The binder covered a largely helical surface of a CHY-type domain-containing protein from Salimicrobium, where aromatic side chains and a proline lay among charged residues. The starting design was a 78-residue minibinder that met this surface with its first and third helices. All structures and outcomes here were computed rather than measured, and real binding may differ.

Target sequence: MDIHGIRLDDKTRCRHYHNYEDVVAIKFYCCGEYYACIKCHEEMTEHEVEVWPSERQGESGIYCGNCRKEMAVEVYKEQTECPYCAHPFNAGCRFHFPYYFE

Starting binder sequence: SKSRKRLLRRMKKMVQEIMKEMREQQQQQGQSEEQQEIMELLEEAYEILERGLKTDADLKPAMREAHDLLDEIAERYG

Modelled complex:
Amino acid sequence: MDIHGIRLDDKTRCRHYHNYEDVVAIKFYCCGEYYACIKCHEEMTEHEVEVWPSERQGESGIYCGNCRKEMAVEVYKEQTECPYCAHPFNAGCRFHFPYYFE
Amino acid sequence: SKSRKRLLRRMKKMVQEIMKEMREQQQQQGQSEEQQEIMELLEEAYEILERGLKTDADLKPAMREAHDLLDEIAERYG
Repeated sequence: MDIHGIRLDDKTRCRHYHNYEDVVAIKFYCCGEYYACIKCHEEMTEHEVEVWPSERQGESGIYCGNCRKEMAVEVYKEQTECPYCAHPFNAGCRFHFPYYFE
Repeated sequence: SKSRKRLLRRMKKMVQEIMKEMREQQQQQGQSEEQQEIMELLEEAYEILERGLKTDADLKPAMREAHDLLDEIAERYG
């Protein structure tokens, strides 16, 4: 699985968000590729972001870098931790949802 | 651009929803100093987003300013 990011560590943390909890990578709807964050996508690509439409959020689009498992977008949006490994997600993730999802 | 306006509208909607949630919590439990600081940052973000949506100017500065404020809020909210 190819996860893209700038100065990516083995838990998919990038240089923009590198706290213990910052283990989530997002599949961008516009290209179908995983990036560690919106800033990584902006710096590494030239196309515009397209967000996940509401009706497609049952599809897999979130990757936990701690346990290396994928989950549906809608599952991720309801979690404070990974449902597989219990690694905490950043509590502030909801503030970034407008970049990725309708 | 059309795409940037849609992003600003989604950001503004999210900010409004969070501010509503915090006001309801304040009515039930009162307001801490930290909650006051977070509310001030949300209000600033709202003003930046509102102003950006009302102008024909380049939306990138408004997007960057709002993003930076939302990152600061996220640090405190966690």

Each candidate was made from, and compared with, the baseline, meaning the best design up to that point.

## Candidate 1: K13R

For K13R, the predicted outcome was essentially no change in affinity. Neither lysine nor arginine at this helix 1 position kept a steady contact with the target, and the edit preserved the positive charge. The starting design remained the baseline.

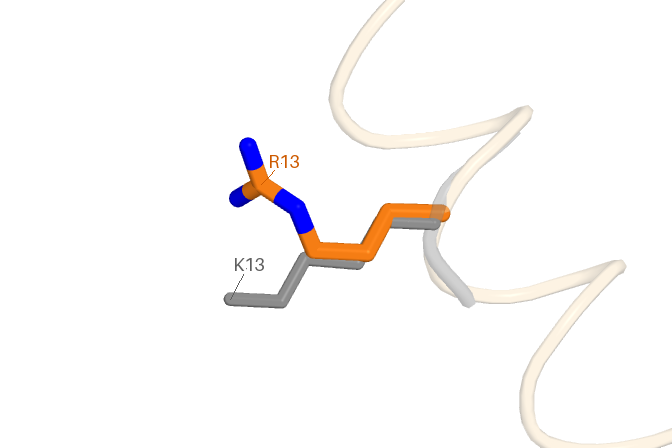
K13R, with the old side chain in gray and the new in orange; target residues, blue in close-ups, are too distant to appear here. Only one of the repeated predictions is pictured each time, with dashes for its possible hydrogen bonds; the text follows the consensus of the predictions, so the two can differ.

## Candidate 2: L70A

All told, the L70A variant was predicted to bind much more weakly. In helix 3, the leucine had rested against the ring of target F95; with alanine, the binder could not be placed reliably. Shortening the side chain probably removed important hydrophobic packing, and the edit was dropped.

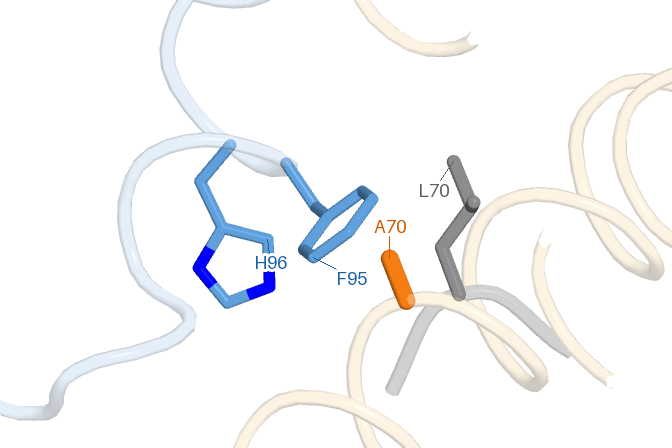
L70A beside target F95 and H96.

## Candidate 3: S3R

When S3R was introduced, predicted binding weakened. The serine, early in helix 1, had only grazed target E48 and V49. Arginine formed salt bridges with target E48 and E50, and binder M11 gained contact with target Y99. These additions did not explain the loss, although exposed salt bridges often contribute little because water competes for the charges. Serine was retained.

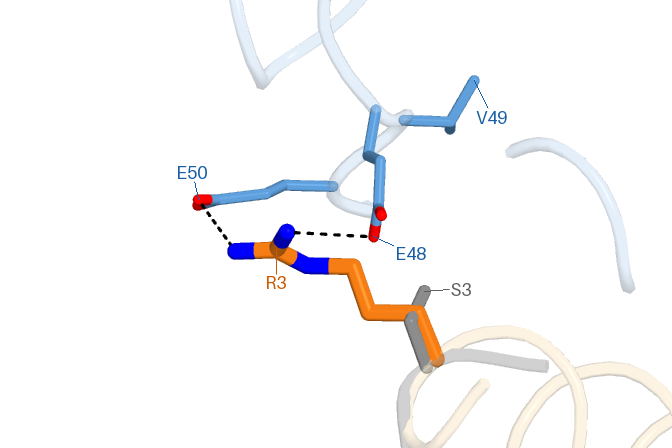
S3R with target E48, V49 and E50.

## Candidate 4: R10W

The R10W variant performed far worse than the baseline in the prediction. This helix 1 arginine had lain against target V51, P98 and E102, forming a hydrogen bond to the P98 backbone and a salt bridge with E102. Tryptophan yielded no dependable model of the complex, plausibly because a rigid, neutral ring could not reproduce those polar interactions. Arginine stayed.

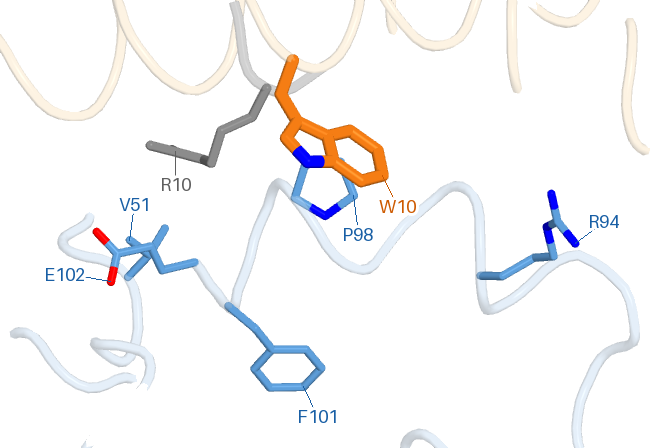
R10W among target V51, R94, P98, F101 and E102.

## Candidate 5: I73A

For I73A, the predicted outcome was a large gain of affinity. Alanine at this helix 3 position still touched target F95, as isoleucine had, and binder L42 in helix 2 now reached the same ring. The smaller side chain may have let the ring settle further between the binder's helices. This candidate became the baseline.

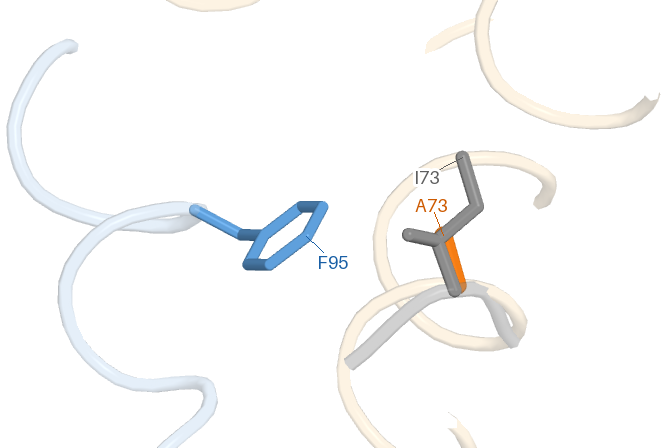
I73A next to target F95.

## Candidate 6: G78Q

Overall, the G78Q variant was expected to bind about as strongly as the baseline. The binder's terminal glycine had brushed target A91. Glutamine also approached target N19, E21, N90 and G92, but all of its contacts were marginal, as might be expected at a mobile chain end. The edit was not kept.

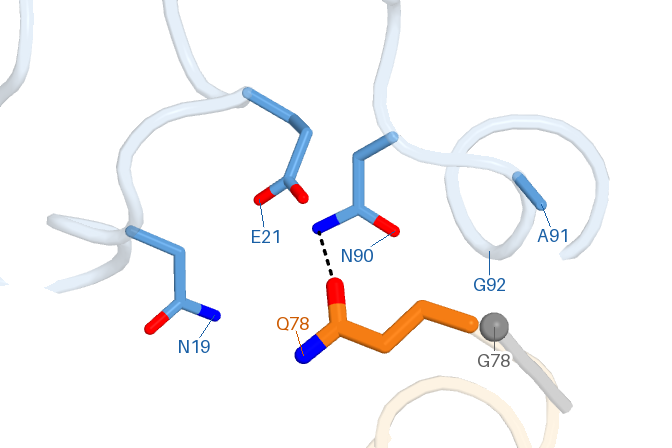
G78Q with target N19, E21, N90, A91 and G92.

## Candidate 7: M11F

Introducing M11F improved predicted binding. Like methionine, phenylalanine in helix 1 sat against target P98 and Y99, while binder L7 lost its contact with P98. Aromatic rings pack well against both proline and tyrosine, so a better fit to the same partners was a plausible cause. M11F joined I73A in the baseline.

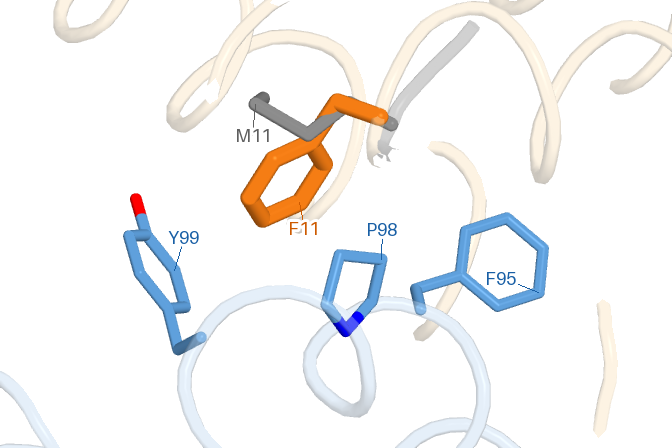
M11F beside target F95, P98 and Y99.

## Candidate 8: H67M

The H67M variant was computed to perform far worse than the baseline. The helix 3 histidine had hydrogen-bonded to target Y17 and Y99 and leaned on K39 and Y99. Methionine kept that packing and added target I38, but lost the hydrogen bonds.

Elsewhere, binder R64 and D68 engaged target K39, while binder L42 and Y77 parted from target F95 and A91, respectively. The new contacts apparently could not compensate, and histidine was retained.

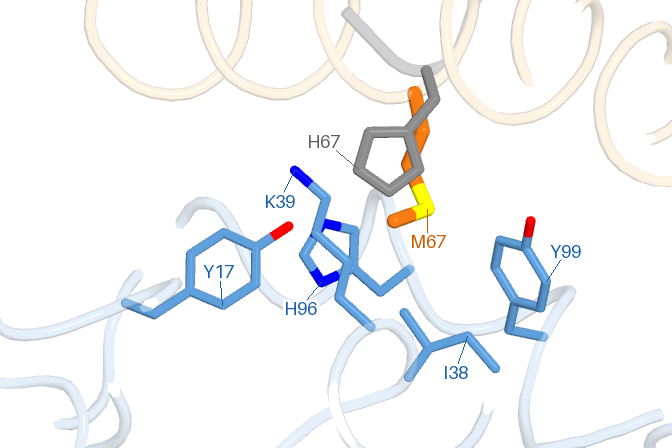
H67M among target Y17, I38, K39, H96 and Y99.

## Candidate 9: K2L

For K2L, the prediction was no appreciable change in affinity. At the start of helix 1, neither residue engaged the target consistently, so the hydrophobic leucine found no partner there. The baseline stood.

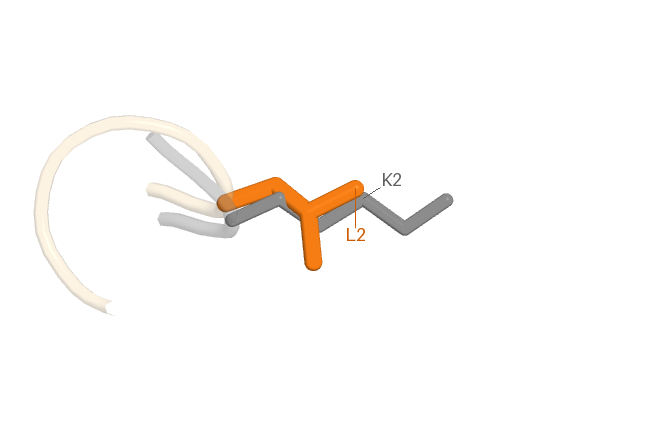
K2L, with no target residue near enough to be drawn.

## Candidate 10: Q16R

On balance, the Q16R variant was predicted to bind much like the baseline. Glutamine at this helix 1 position had no lasting target contact, and arginine gained none despite its length and charge. The edit was set aside.

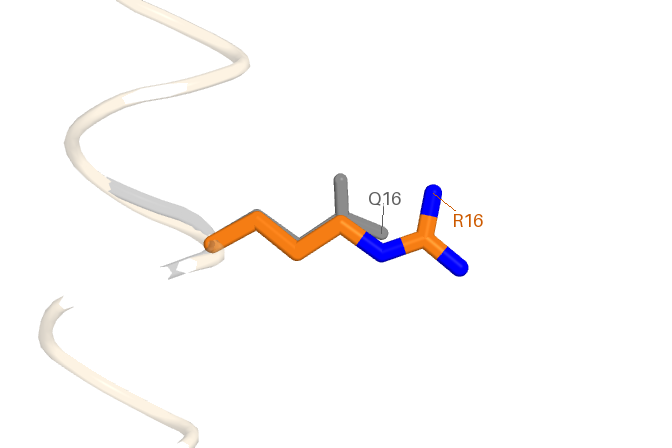
Q16R, with the target too far away to appear.

## Candidate 11: L42N

When L42N was introduced, predicted binding weakened sharply. This helix 2 leucine had contacted target F95 since I73A was adopted; with asparagine, the binder's placement became uncertain. A polar amide is costly to bury without hydrogen-bond partners and probably suited this hydrophobic site poorly. Leucine was kept.

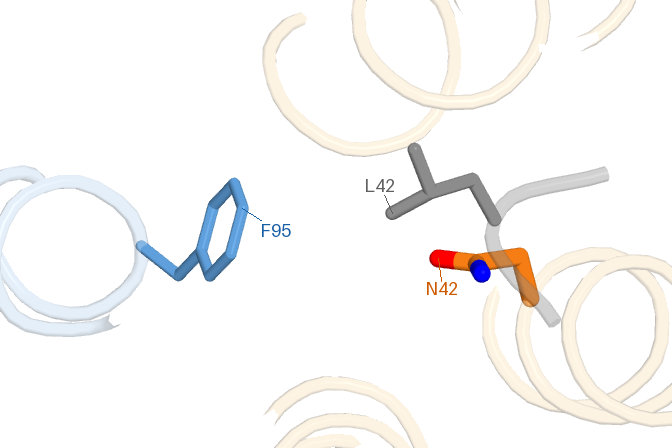
L42N near target F95.

## Candidate 12: L42F

The L42F variant fared worse than the baseline in the model. Phenylalanine preserved the position's contact with target F95, but binder L70 and A73 lost theirs, and binder I18 separated from target R94. The larger side chain may have crowded out other partners, suggesting that size mattered here as well as hydrophobicity. The edit was dropped.

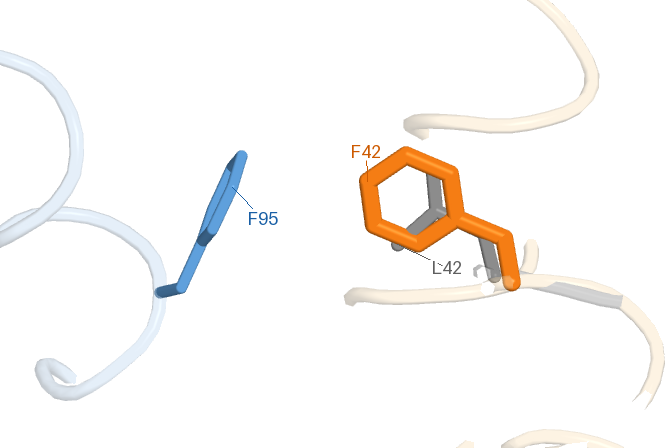
L42F near target F95.

## Candidate 13: E21Y

For E21Y, the predicted outcome was a large loss of affinity. The binder's helix 1 glutamate had formed a salt bridge with target R94, whereas tyrosine only lay against it, and the binder shifted on the target. Binder R4 gained a salt bridge with target E48, and binder M14 traded target F95 for F101. Binder L7 and I18 lost contact with target Y99 and R94, respectively.

Either the missing charge or displacement by the bulky ring could have been responsible. Glutamate stayed.

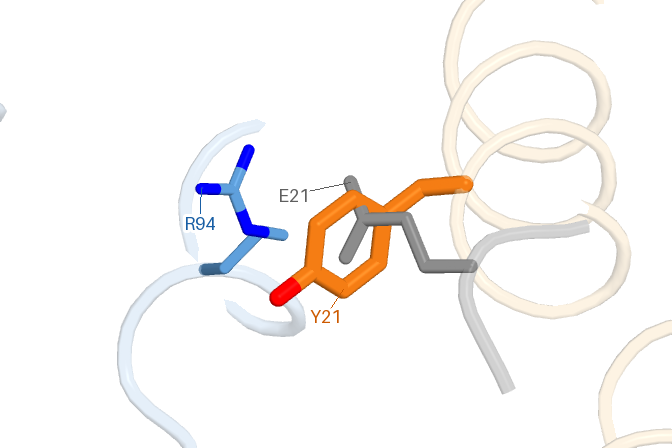
E21Y beside target R94.

## Candidate 14: R4L/I18V/A57R/L70A

All told, the R4L/I18V/A57R/L70A variant was expected to bind much more weakly. Binder positions 4, in helix 1, and 57, in a loop, had no stable target contact before or after. In helix 1, V18 kept target F95 but lost R94. Binder A70 only skimmed target F95, and binder Y77 lost target A91.

L70A was the likeliest cause, given its effect alone, although this combination did not separate the contributions. None of the edits was adopted.

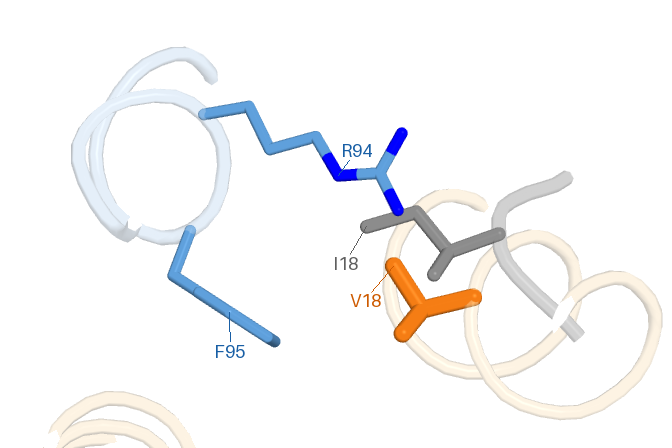
I18V with target R94 and F95.

## Candidate 15: H67W

Placing H67W in the baseline greatly weakened modelled binding. Tryptophan rested against target I38, H96 and Y99 but lacked histidine's hydrogen bonds to Y17 and Y99, and binder L70 lost target F95. A larger aromatic ring thus seemed no substitute for histidine's compact polar one. The baseline was unchanged.

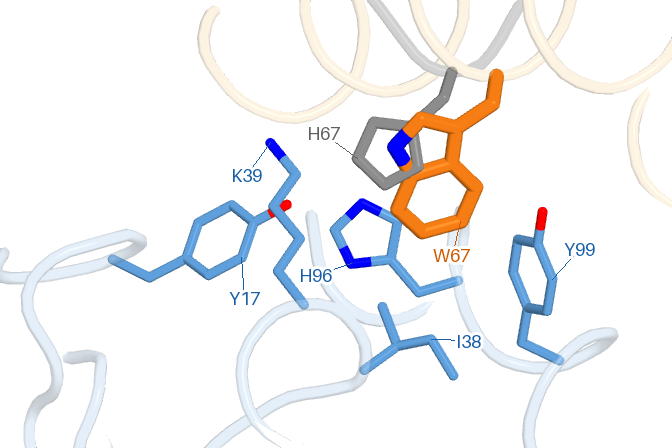
H67W among target Y17, I38, K39, H96 and Y99.

## Candidate 16: E21D/A73G/A74G/Y77W

The E21D/A73G/A74G/Y77W variant was predicted to perform on par with the baseline. The shorter aspartate lost the salt bridge to target R94. In helix 3, the glycines left only faint contacts, G73 with target F95 and G74 with target G92 and F95. Binder W77 lay against target A91, R94 and F95, replacing tyrosine's hydrogen bond to R94 with packing.

The larger ring may have offset the losses, but no variant isolated it. The salt bridge appeared dispensable in this setting, hinting that bulk had contributed to the E21Y result. The edits were not carried forward.

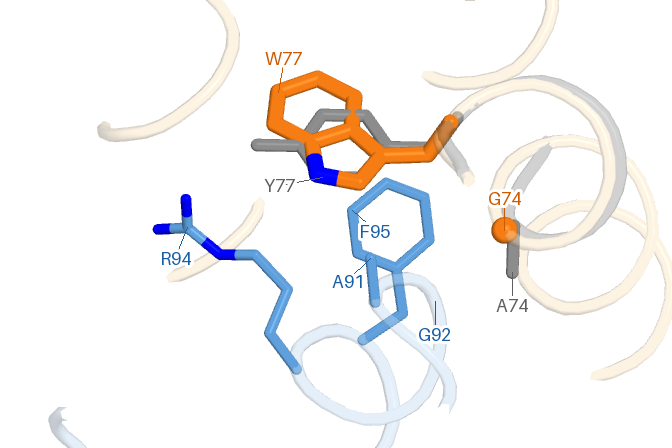
Y77W and A74G with target A91, G92, R94 and F95.

## Candidate 17: L8F/K13R/I18V/P61Q

For L8F/K13R/I18V/P61Q, the predicted outcome was a gain of affinity. Binder positions 8, in helix 1, and 61, in helix 3, remained without steady target contacts. Binder R13 just reached target E102, and V18 kept isoleucine's contacts with target R94 and F95.

These small differences did not explain the gain. Replacing a helical proline or altering internal packing might have helped the fold, but no single edit could be credited. All four entered the baseline.

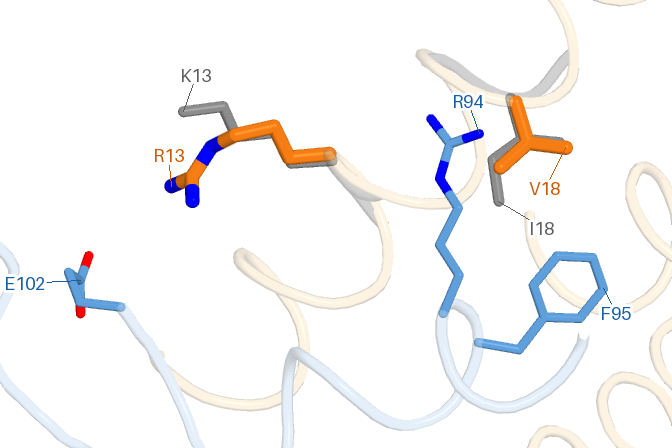
I18V and K13R with target R94, F95 and E102.

## Candidate 18: S3R

Overall, the S3R variant of this baseline was predicted to bind about as strongly as its parent. Serine had made glancing contact with target E48; arginine lay against it and formed a salt bridge. As in the starting design, where the edit had been unfavorable, pairing charges at this target loop brought no predicted benefit. Serine stayed.

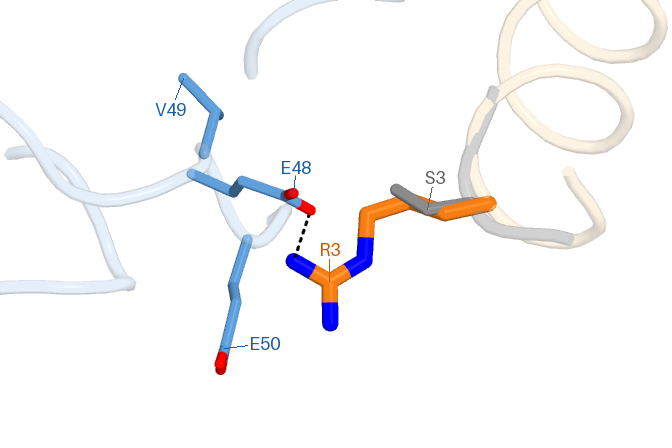
S3R beside target E48, V49 and E50.

## Candidate 19: H67M

When H67M was introduced into this baseline, predicted binding again weakened greatly. Methionine retained only the packing against target Y99, losing the K39 contact and the hydrogen bonds to Y17 and Y99. Every replacement tried at this position had lost those bonds, which supported their importance. The edit was rejected.

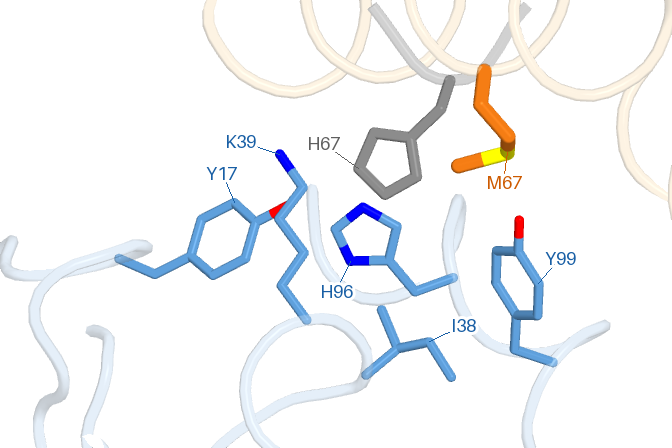
H67M with target Y17, I38, K39, H96 and Y99.

## Final design and target preferences

The best design was candidate 17, which carried L8F/M11F/K13R/I18V/P61Q/I73A relative to the start. It was predicted to bind far better than the starting design, and its interface was modelled with confidence.

Final binder sequence: SKSRKRLFRRFKRMVQEVMKEMREQQQQQGQSEEQQEIMELLEEAYEILERGLKTDADLKQAMREAHDLLDEAAERYG

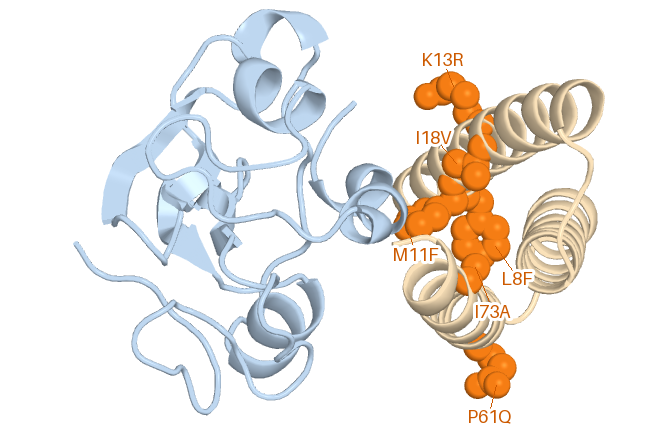
The final complex, with the target in pale blue, the binder in pale orange and side chains that differ from the start as orange spheres.

The predictions favored a closely fitted hydrophobic pocket around target F95, lined by binder M14, V18, L42, L70, A73, A74 and Y77. Leucine was preferred at positions 42 and 70, and alanine over isoleucine at 73. Against target P98 and Y99, they favored phenylalanine over methionine at binder position 11.

The best-supported polar anchors were binder R10, paired with target E102 and the P98 backbone, and binder H67, hydrogen-bonded to target Y17 and Y99. Binder D71 also hydrogen-bonded to target Y17 and H96 but was never varied.

The predictions argued against a polar or bulkier residue at binder position 42, truncation at 70, a large ring at 10 or 21, and trading the hydrogen bonds at 67 for packing. They favored refining the fit around the target's aromatic residues over adding salt bridges at the rim.